A methionine on one of the target's helices lies among the residues that the starting design covers, with a mostly nonpolar surface beside it and charged side chains around the rim. The target is a GTP pyrophosphokinase from Clostridiaceae, or possibly one domain of it, and the binder is a three-helix minibinder of 65 residues.

Target: MSLPLFERALALTSVKHAGQKDKGDDHYVMHVIRVMMGVETHEEKIVALLHDLLEDTDMTGEELIELGFKEKTVRQVELLSRKEGEVYMDYIERLAEDHTAIRVKLSDLRDNLRRTRIKEKLSDDDLERLKKYHRAEEYLLEVLHGENRKNEKNMEE

Starting binder: QSLEELFDAFQHGPNLSKEEMKELMEELKKRIDEVFKEHGGIYNPEIEKEIFKFFEELMEDAEKR

Modelled complex:
Amino acid sequence: MSLPLFERALALTSVKHAGQKDKGDDHYVMHVIRVMMGVETHEEKIVALLHDLLEDTDMTGEELIELGFKEKTVRQVELLSRKEGEVYMDYIERLAEDHTAIRVKLSDLRDNLRRTRIKEKLSDDDLERLKKYHRAEEYLLEVLHGENRKNEKNMEE
Amino acid sequence: QSLEELFDAFQHGPNLSKEEMKELMEELKKRIDEVFKEHGGIYNPEIEKEIFKFFEELMEDAEKR
């Protein structure tokens, strides 16, 4: 019997990110796992586990489909994958069309913000990354809060 | 208990005792070992070690509270 999709995603991401390190010489897969732990639903967790595969590895969307992941899941991973030459805020605005992508990206941003802030020394590049991440976080939260304020007003009426 | 359910228990179990957290960690380790062995061609024990290290750190943080 094949692995359930969550277990399949975890096993796949652990292999594909094997040996990959971040700037702090930590295993990159640990970032991916922390991002997954920062989201709530089954669908969000699977997308989180897969979210950097298309950007950072040789995986393709077609290969994800062949491995049994849903077309919707693969579409959401594609939204989370920044295109070559894409302006960062254009990328953020593009992924914001999908609420699962928003929630995964917010978890990603929070992990990146946390890891940058705990450094003993912040370079000018670190400060620019923090500014960029905060701008993206604010934008995505406003998209979600706009939806919540609209829903709350309707319920009061 | 599925692997997803075990991760969820760590994520949403703020009232777990030290003993309950240890039991969950042992069950998580067992289930991860099974998943990686059953998946054959994608087994990566290096990443398994890092997952356990992450959860050990999470348990230590909970004890400090």

Every structure and outcome here comes from a computer model of binding, and none is measured. Substitutions are always in the binder, and each step is compared with the incumbent, the best design so far.

With L3A+D8E+E50A, predicted binding is weaker. In the starting binder, L3 lies against target E7, D8 forms a salt bridge with target K45, and E50 rests on target H27 and M30. Two alanines remove side-chain surface, but the variant has no reliable pose, so the cause stays open.

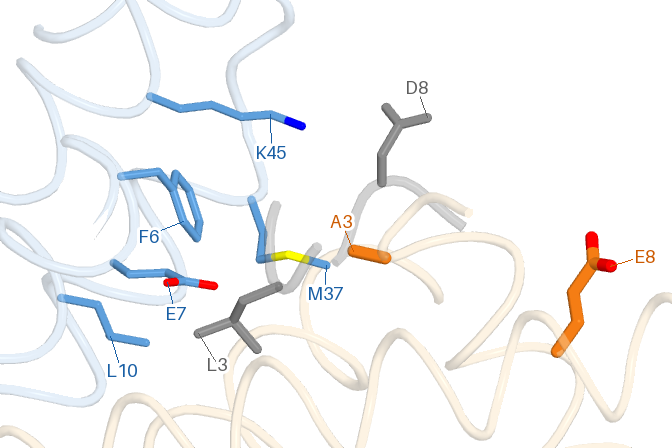
L3A+D8E overlaid on the earlier pose near target E7 and K45, with old side chains gray, new ones orange and target residues blue. Only one of the repeated predictions is pictured each time, with dashes for its possible hydrogen bonds; the text goes by what most predictions agree on, which may be fewer bonds.

V35L is expected to help. On helix 2, valine touches target E7, whereas the longer leucine reaches target L3, L10 and A11. These nonpolar partners probably suit it better, outweighing a lost contact between binder I42 and target V15. This variant becomes the incumbent.

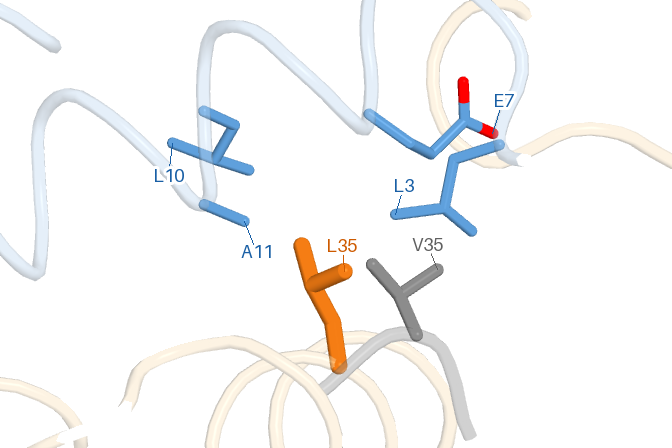
V35L beside target L3, E7, L10 and A11.

N44V+E50F+F54D is predicted to be strongly deleterious. Loop residue N44 only grazes the target, but F54 covers target M30, R34 and M37. An aspartate against those methionines is a plausible culprit, though no dependable pose emerges to check.

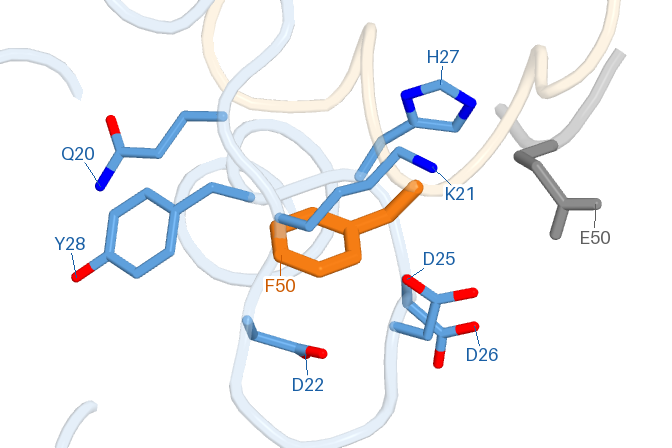
E50F overlaid on the earlier pose near target D26 and H27.

H12Y+L35W+F54L is expected to hurt badly. It alters the histidine that hydrogen-bonds to target E40, puts a bulky ring where leucine fits, and shrinks the side chain over target M37. The model cannot place this variant confidently.

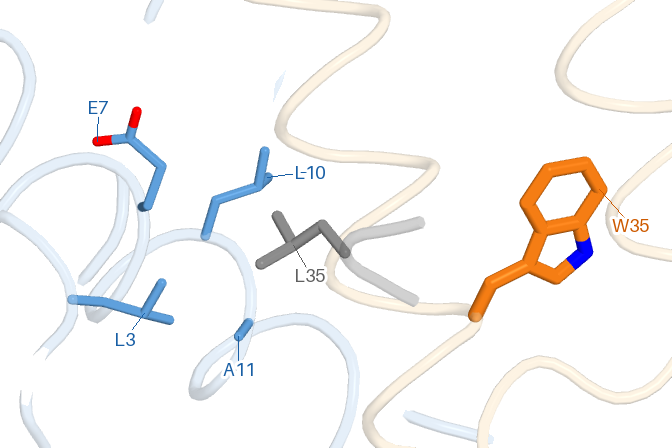
L35W overlaid on the earlier pose near target L3, L10 and A11.

Predicted binding is much weaker with F7M+Q11I+L35Y, and the pose is again uncertain. Binder Q11 hydrogen-bonds to target K45 and the backbone of target M37 and V39, which an isoleucine side chain cannot do. The nonpolar contacts of binder F7 and L35 are also at stake.

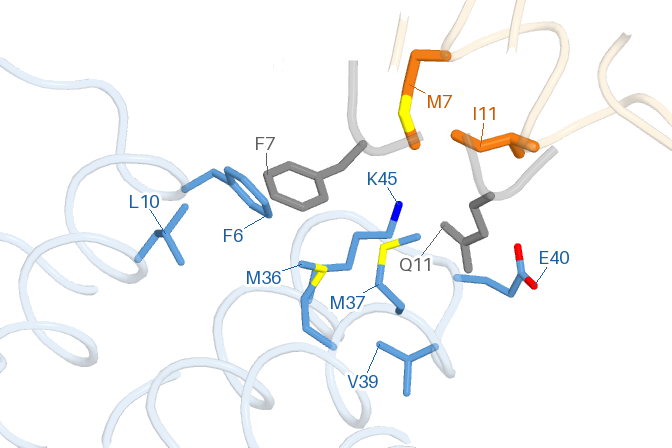
F7M+Q11I overlaid on the earlier pose near target F6, M37 and K45.

F7L+G40A+I47L makes predicted binding much stronger. Binder L7 keeps target F6 and M37 while giving up L10 and M36. Binder A40 supplies a methyl group against target A11, and L47 adds target M30 to its contacts with H27 and V29. Binder I42 also settles onto target S14 and V15. The overall fit seems better, although no single substitution can take the credit. All three are carried forward.

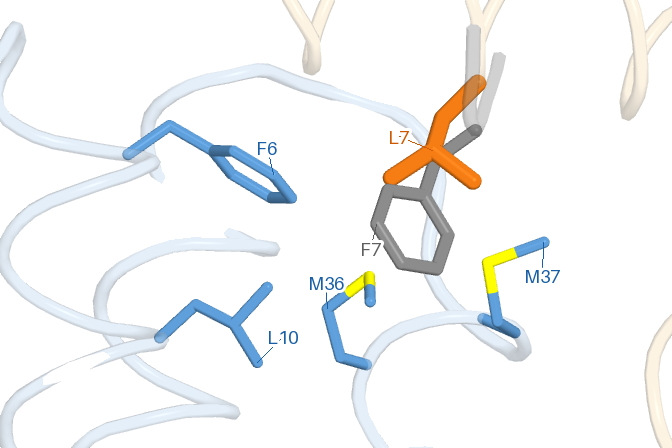
F7L beside target F6, L10, M36 and M37.

L47R is predicted to be very harmful. The leucine on helix 3 nestles against target H27, V29 and M30, and arginine leaves no trustworthy pose. This largely nonpolar patch probably accommodates a long, charged side chain poorly.

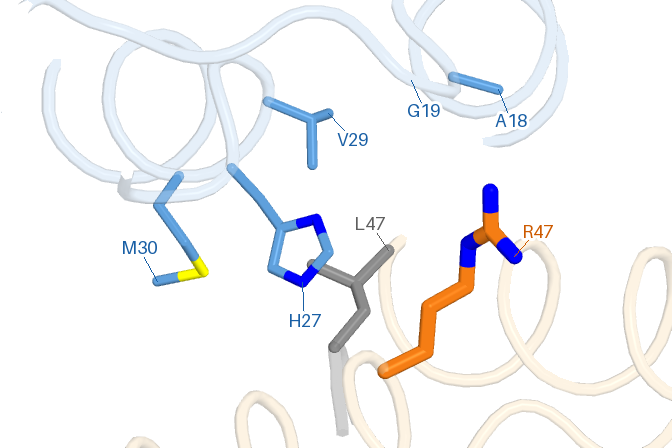
L47R overlaid on the earlier pose near target H27, V29 and M30.

L3K+A40L+E50R is expected to hurt considerably. Arginine could in principle relieve the repulsion between binder E50 and target D26. However, lysine replaces a leucine touching target F6, and leucine may crowd target A11. With the pose unresolved, these effects cannot be separated.

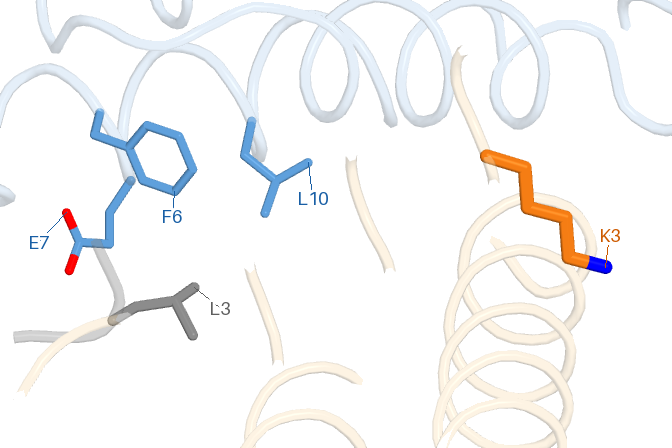
L3K overlaid on the earlier pose near target F6, E7 and L10.

For L35V+E50D+F54A, predicted binding is far weaker. Valine loses target L10 and A11, alanine loses target R34 and M37, and aspartate trades target M30 for a hydrogen bond to H27. The binder shifts, and its new contacts, including a salt bridge from R31 to target E7, apparently cannot make up for the smaller side chains.

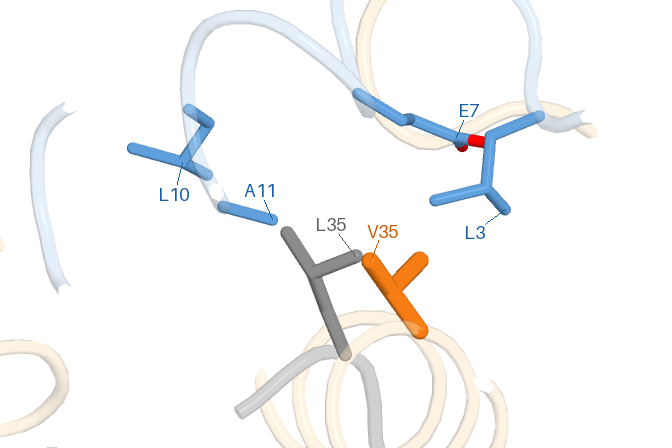
L35V beside target L3, E7, L10 and A11.

E4M+N44E+F55Y is predicted to be highly deleterious. Methionine gives up the glutamate's hydrogen bond to target H42, tyrosine brings a hydroxyl toward target M37, and the loop gains a charge. No convincing pose shows which matters.

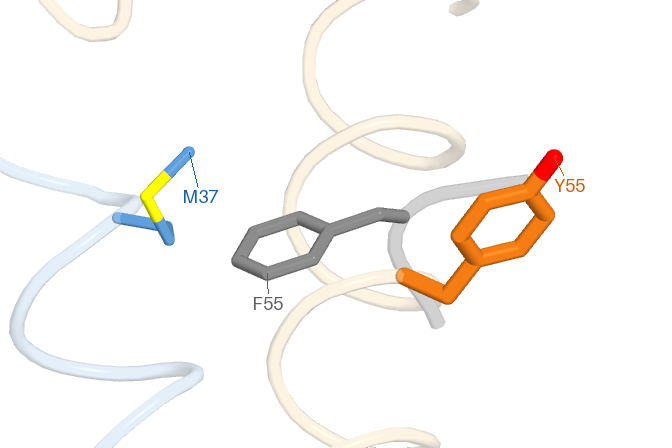
F55Y overlaid on the earlier pose near target M37.

Predicted binding falls sharply with E4R+E46D+L47I. Arginine retains the contacts with target F6 and H42, position 46 still only brushes target H27, and isoleucine loses target M30. Such small contact changes do not fully explain the drop, though reversing a charge near target K45 may contribute.

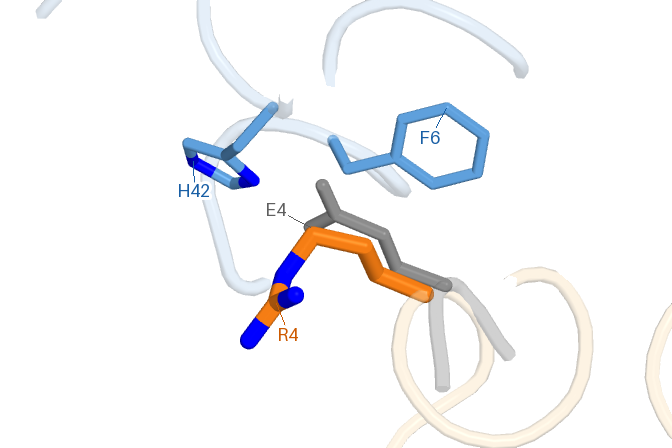
E4R beside target F6 and H42.

F54L alone is expected to hurt greatly. The phenylalanine spans target M30, I33, R34 and M37, and with leucine the model finds no secure pose. Being nonpolar is apparently not enough here, and the breadth of an aromatic ring probably matters.

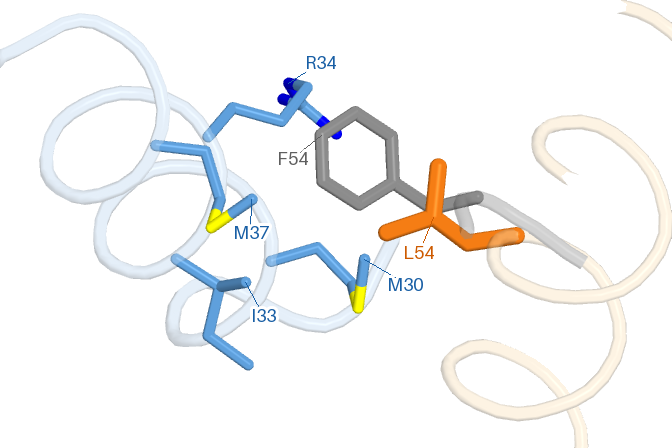
F54L overlaid on the earlier pose near target M30, I33, R34 and M37.

Q11L leaves predicted binding much weaker. Leucine rests on target M37 but cannot reproduce the glutamine's hydrogen bonds to that residue's backbone and to target K45. Binder H12 also loses its bond to target E40. This edge of the site seems to need polar partners.

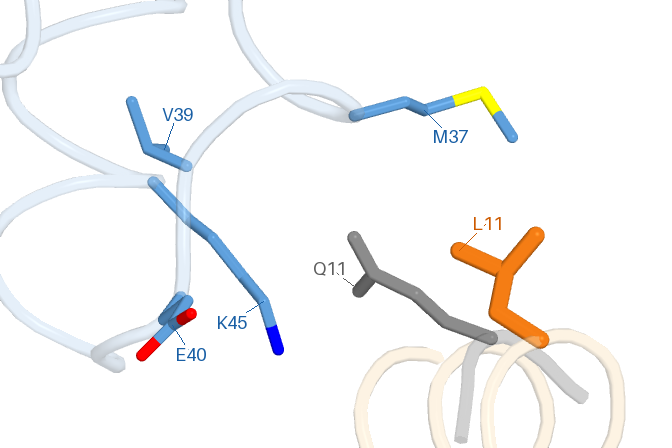
Q11L beside target M37, V39, E40 and K45.

E4D+H39V+E50S is predicted to be very harmful. All three side chains shrink, which may pull them away from target H42, L3 and M30, respectively. The variant's placement is too uncertain to confirm that.

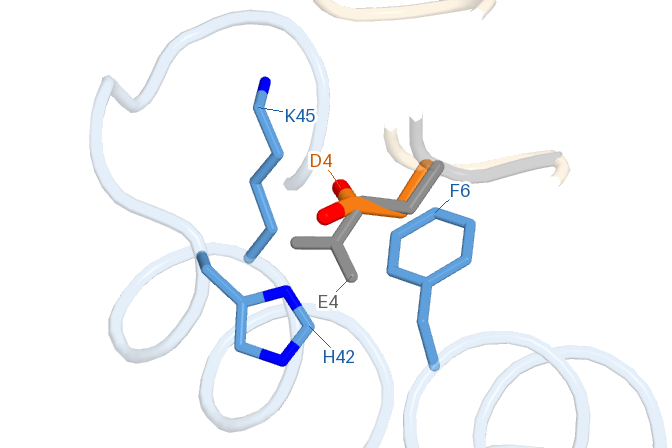
E4D beside target F6, H42 and K45.

With S2L+E4F+L47D, predicted binding is far weaker and no clear pose remains. Binder S2 contributes little contact, but phenylalanine removes the hydrogen bond to target H42. Aspartate puts a charge against target V29 and M30, as arginine does with a similar result.

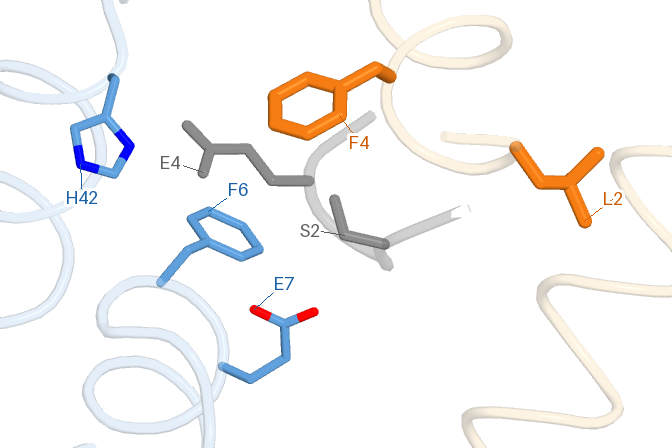
S2L+E4F overlaid on the earlier pose near target F6, E7 and H42.

I42Q is expected to hurt. From the loop after helix 2, isoleucine leans on target S14 and V15, while glutamine makes no lasting contact. Even this peripheral nonpolar contact seems worth keeping.

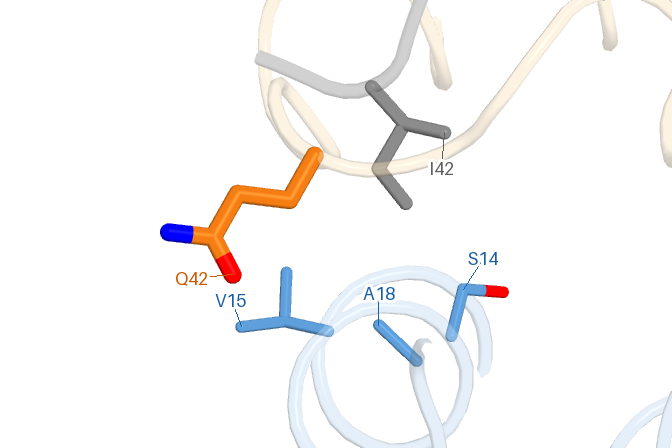
I42Q beside target S14, V15 and A18.

Q11K+E46A+F54Y is predicted to be beneficial. Lysine hydrogen-bonds to the backbone of target M37 and V39, lies along M37, and forms a salt bridge with target E40. Target K45, formerly the glutamine's partner, now pairs with binder E4 and D8. Tyrosine keeps all four of the ring's contacts, A46 stays marginal, and binder F55 loses target M37. The new charge pairs are a plausible source of the gain, but no substitution is tested alone. This is the new incumbent.

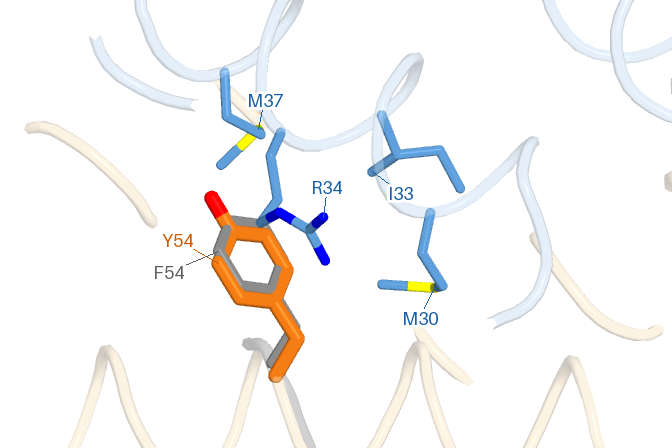
F54Y beside target M30, I33, R34 and M37.

L7F+A46V+Y54F weakens predicted binding markedly. Binder F7 regains target L10 and M36, but F54 lacks target I33, and V46 still hardly meets the target. Binder H12, A40 and L47 lose target E40, A11 and M30, respectively. The larger residue at 7 may disturb the fit elsewhere, though the three substitutions cannot be disentangled.

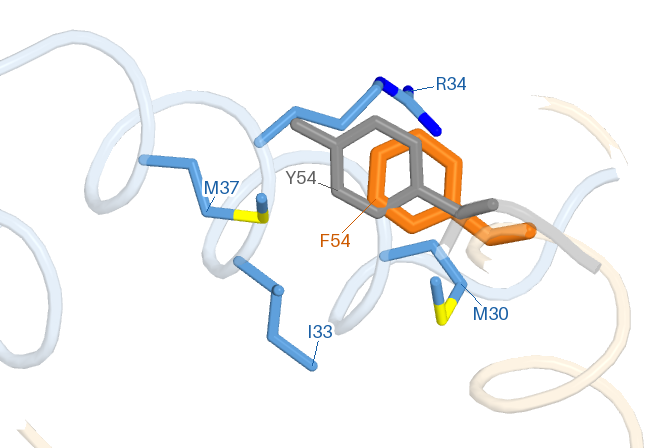
Y54F beside target M30, I33, R34 and M37.

The best design overall carries F7L+Q11K+V35L+G40A+E46A+I47L+F54Y. Its predicted binding is far stronger than the starting design's, and its interface is modelled with confidence.

Final binder: QSLEELLDAFKHGPNLSKEEMKELMEELKKRIDELFKEHAGIYNPALEKEIFKYFEELMEDAEKR

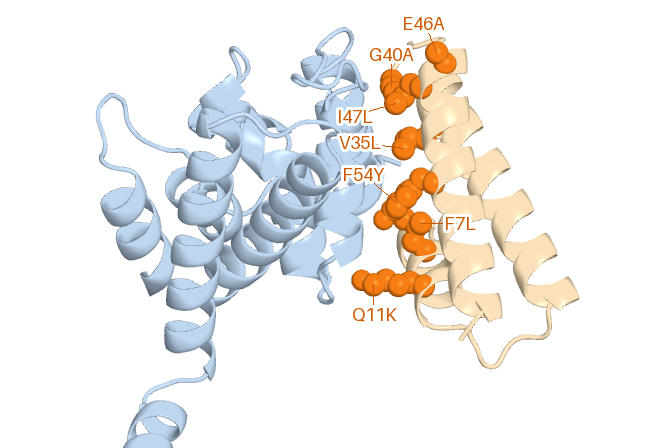
The final complex, with the target pale blue, the binder pale orange and side chains that differ from the start as orange spheres.

Against this target, the predictions favor well-fitted nonpolar side chains bordered by polar ones. Binder position 54 needs an aromatic ring across target M30, I33, R34 and M37. Leucine suits position 35, against target L3, L10 and A11, and position 47, against target V29 and M30, while isoleucine suits position 42, by target V15. Leucine at 7 and alanine at 40 belong to the best combination, though neither is tested separately.

At the rim, the predictions favor a hydrogen-bond donor at binder position 11, with lysine reaching both the target backbone and E40. The best design also keeps H12 by target E40, and E4 and D8 by target K45. The clearest things to avoid are a charge at 47, a smaller nonaromatic side chain at 54, a purely nonpolar one at 11, and glutamine at 42.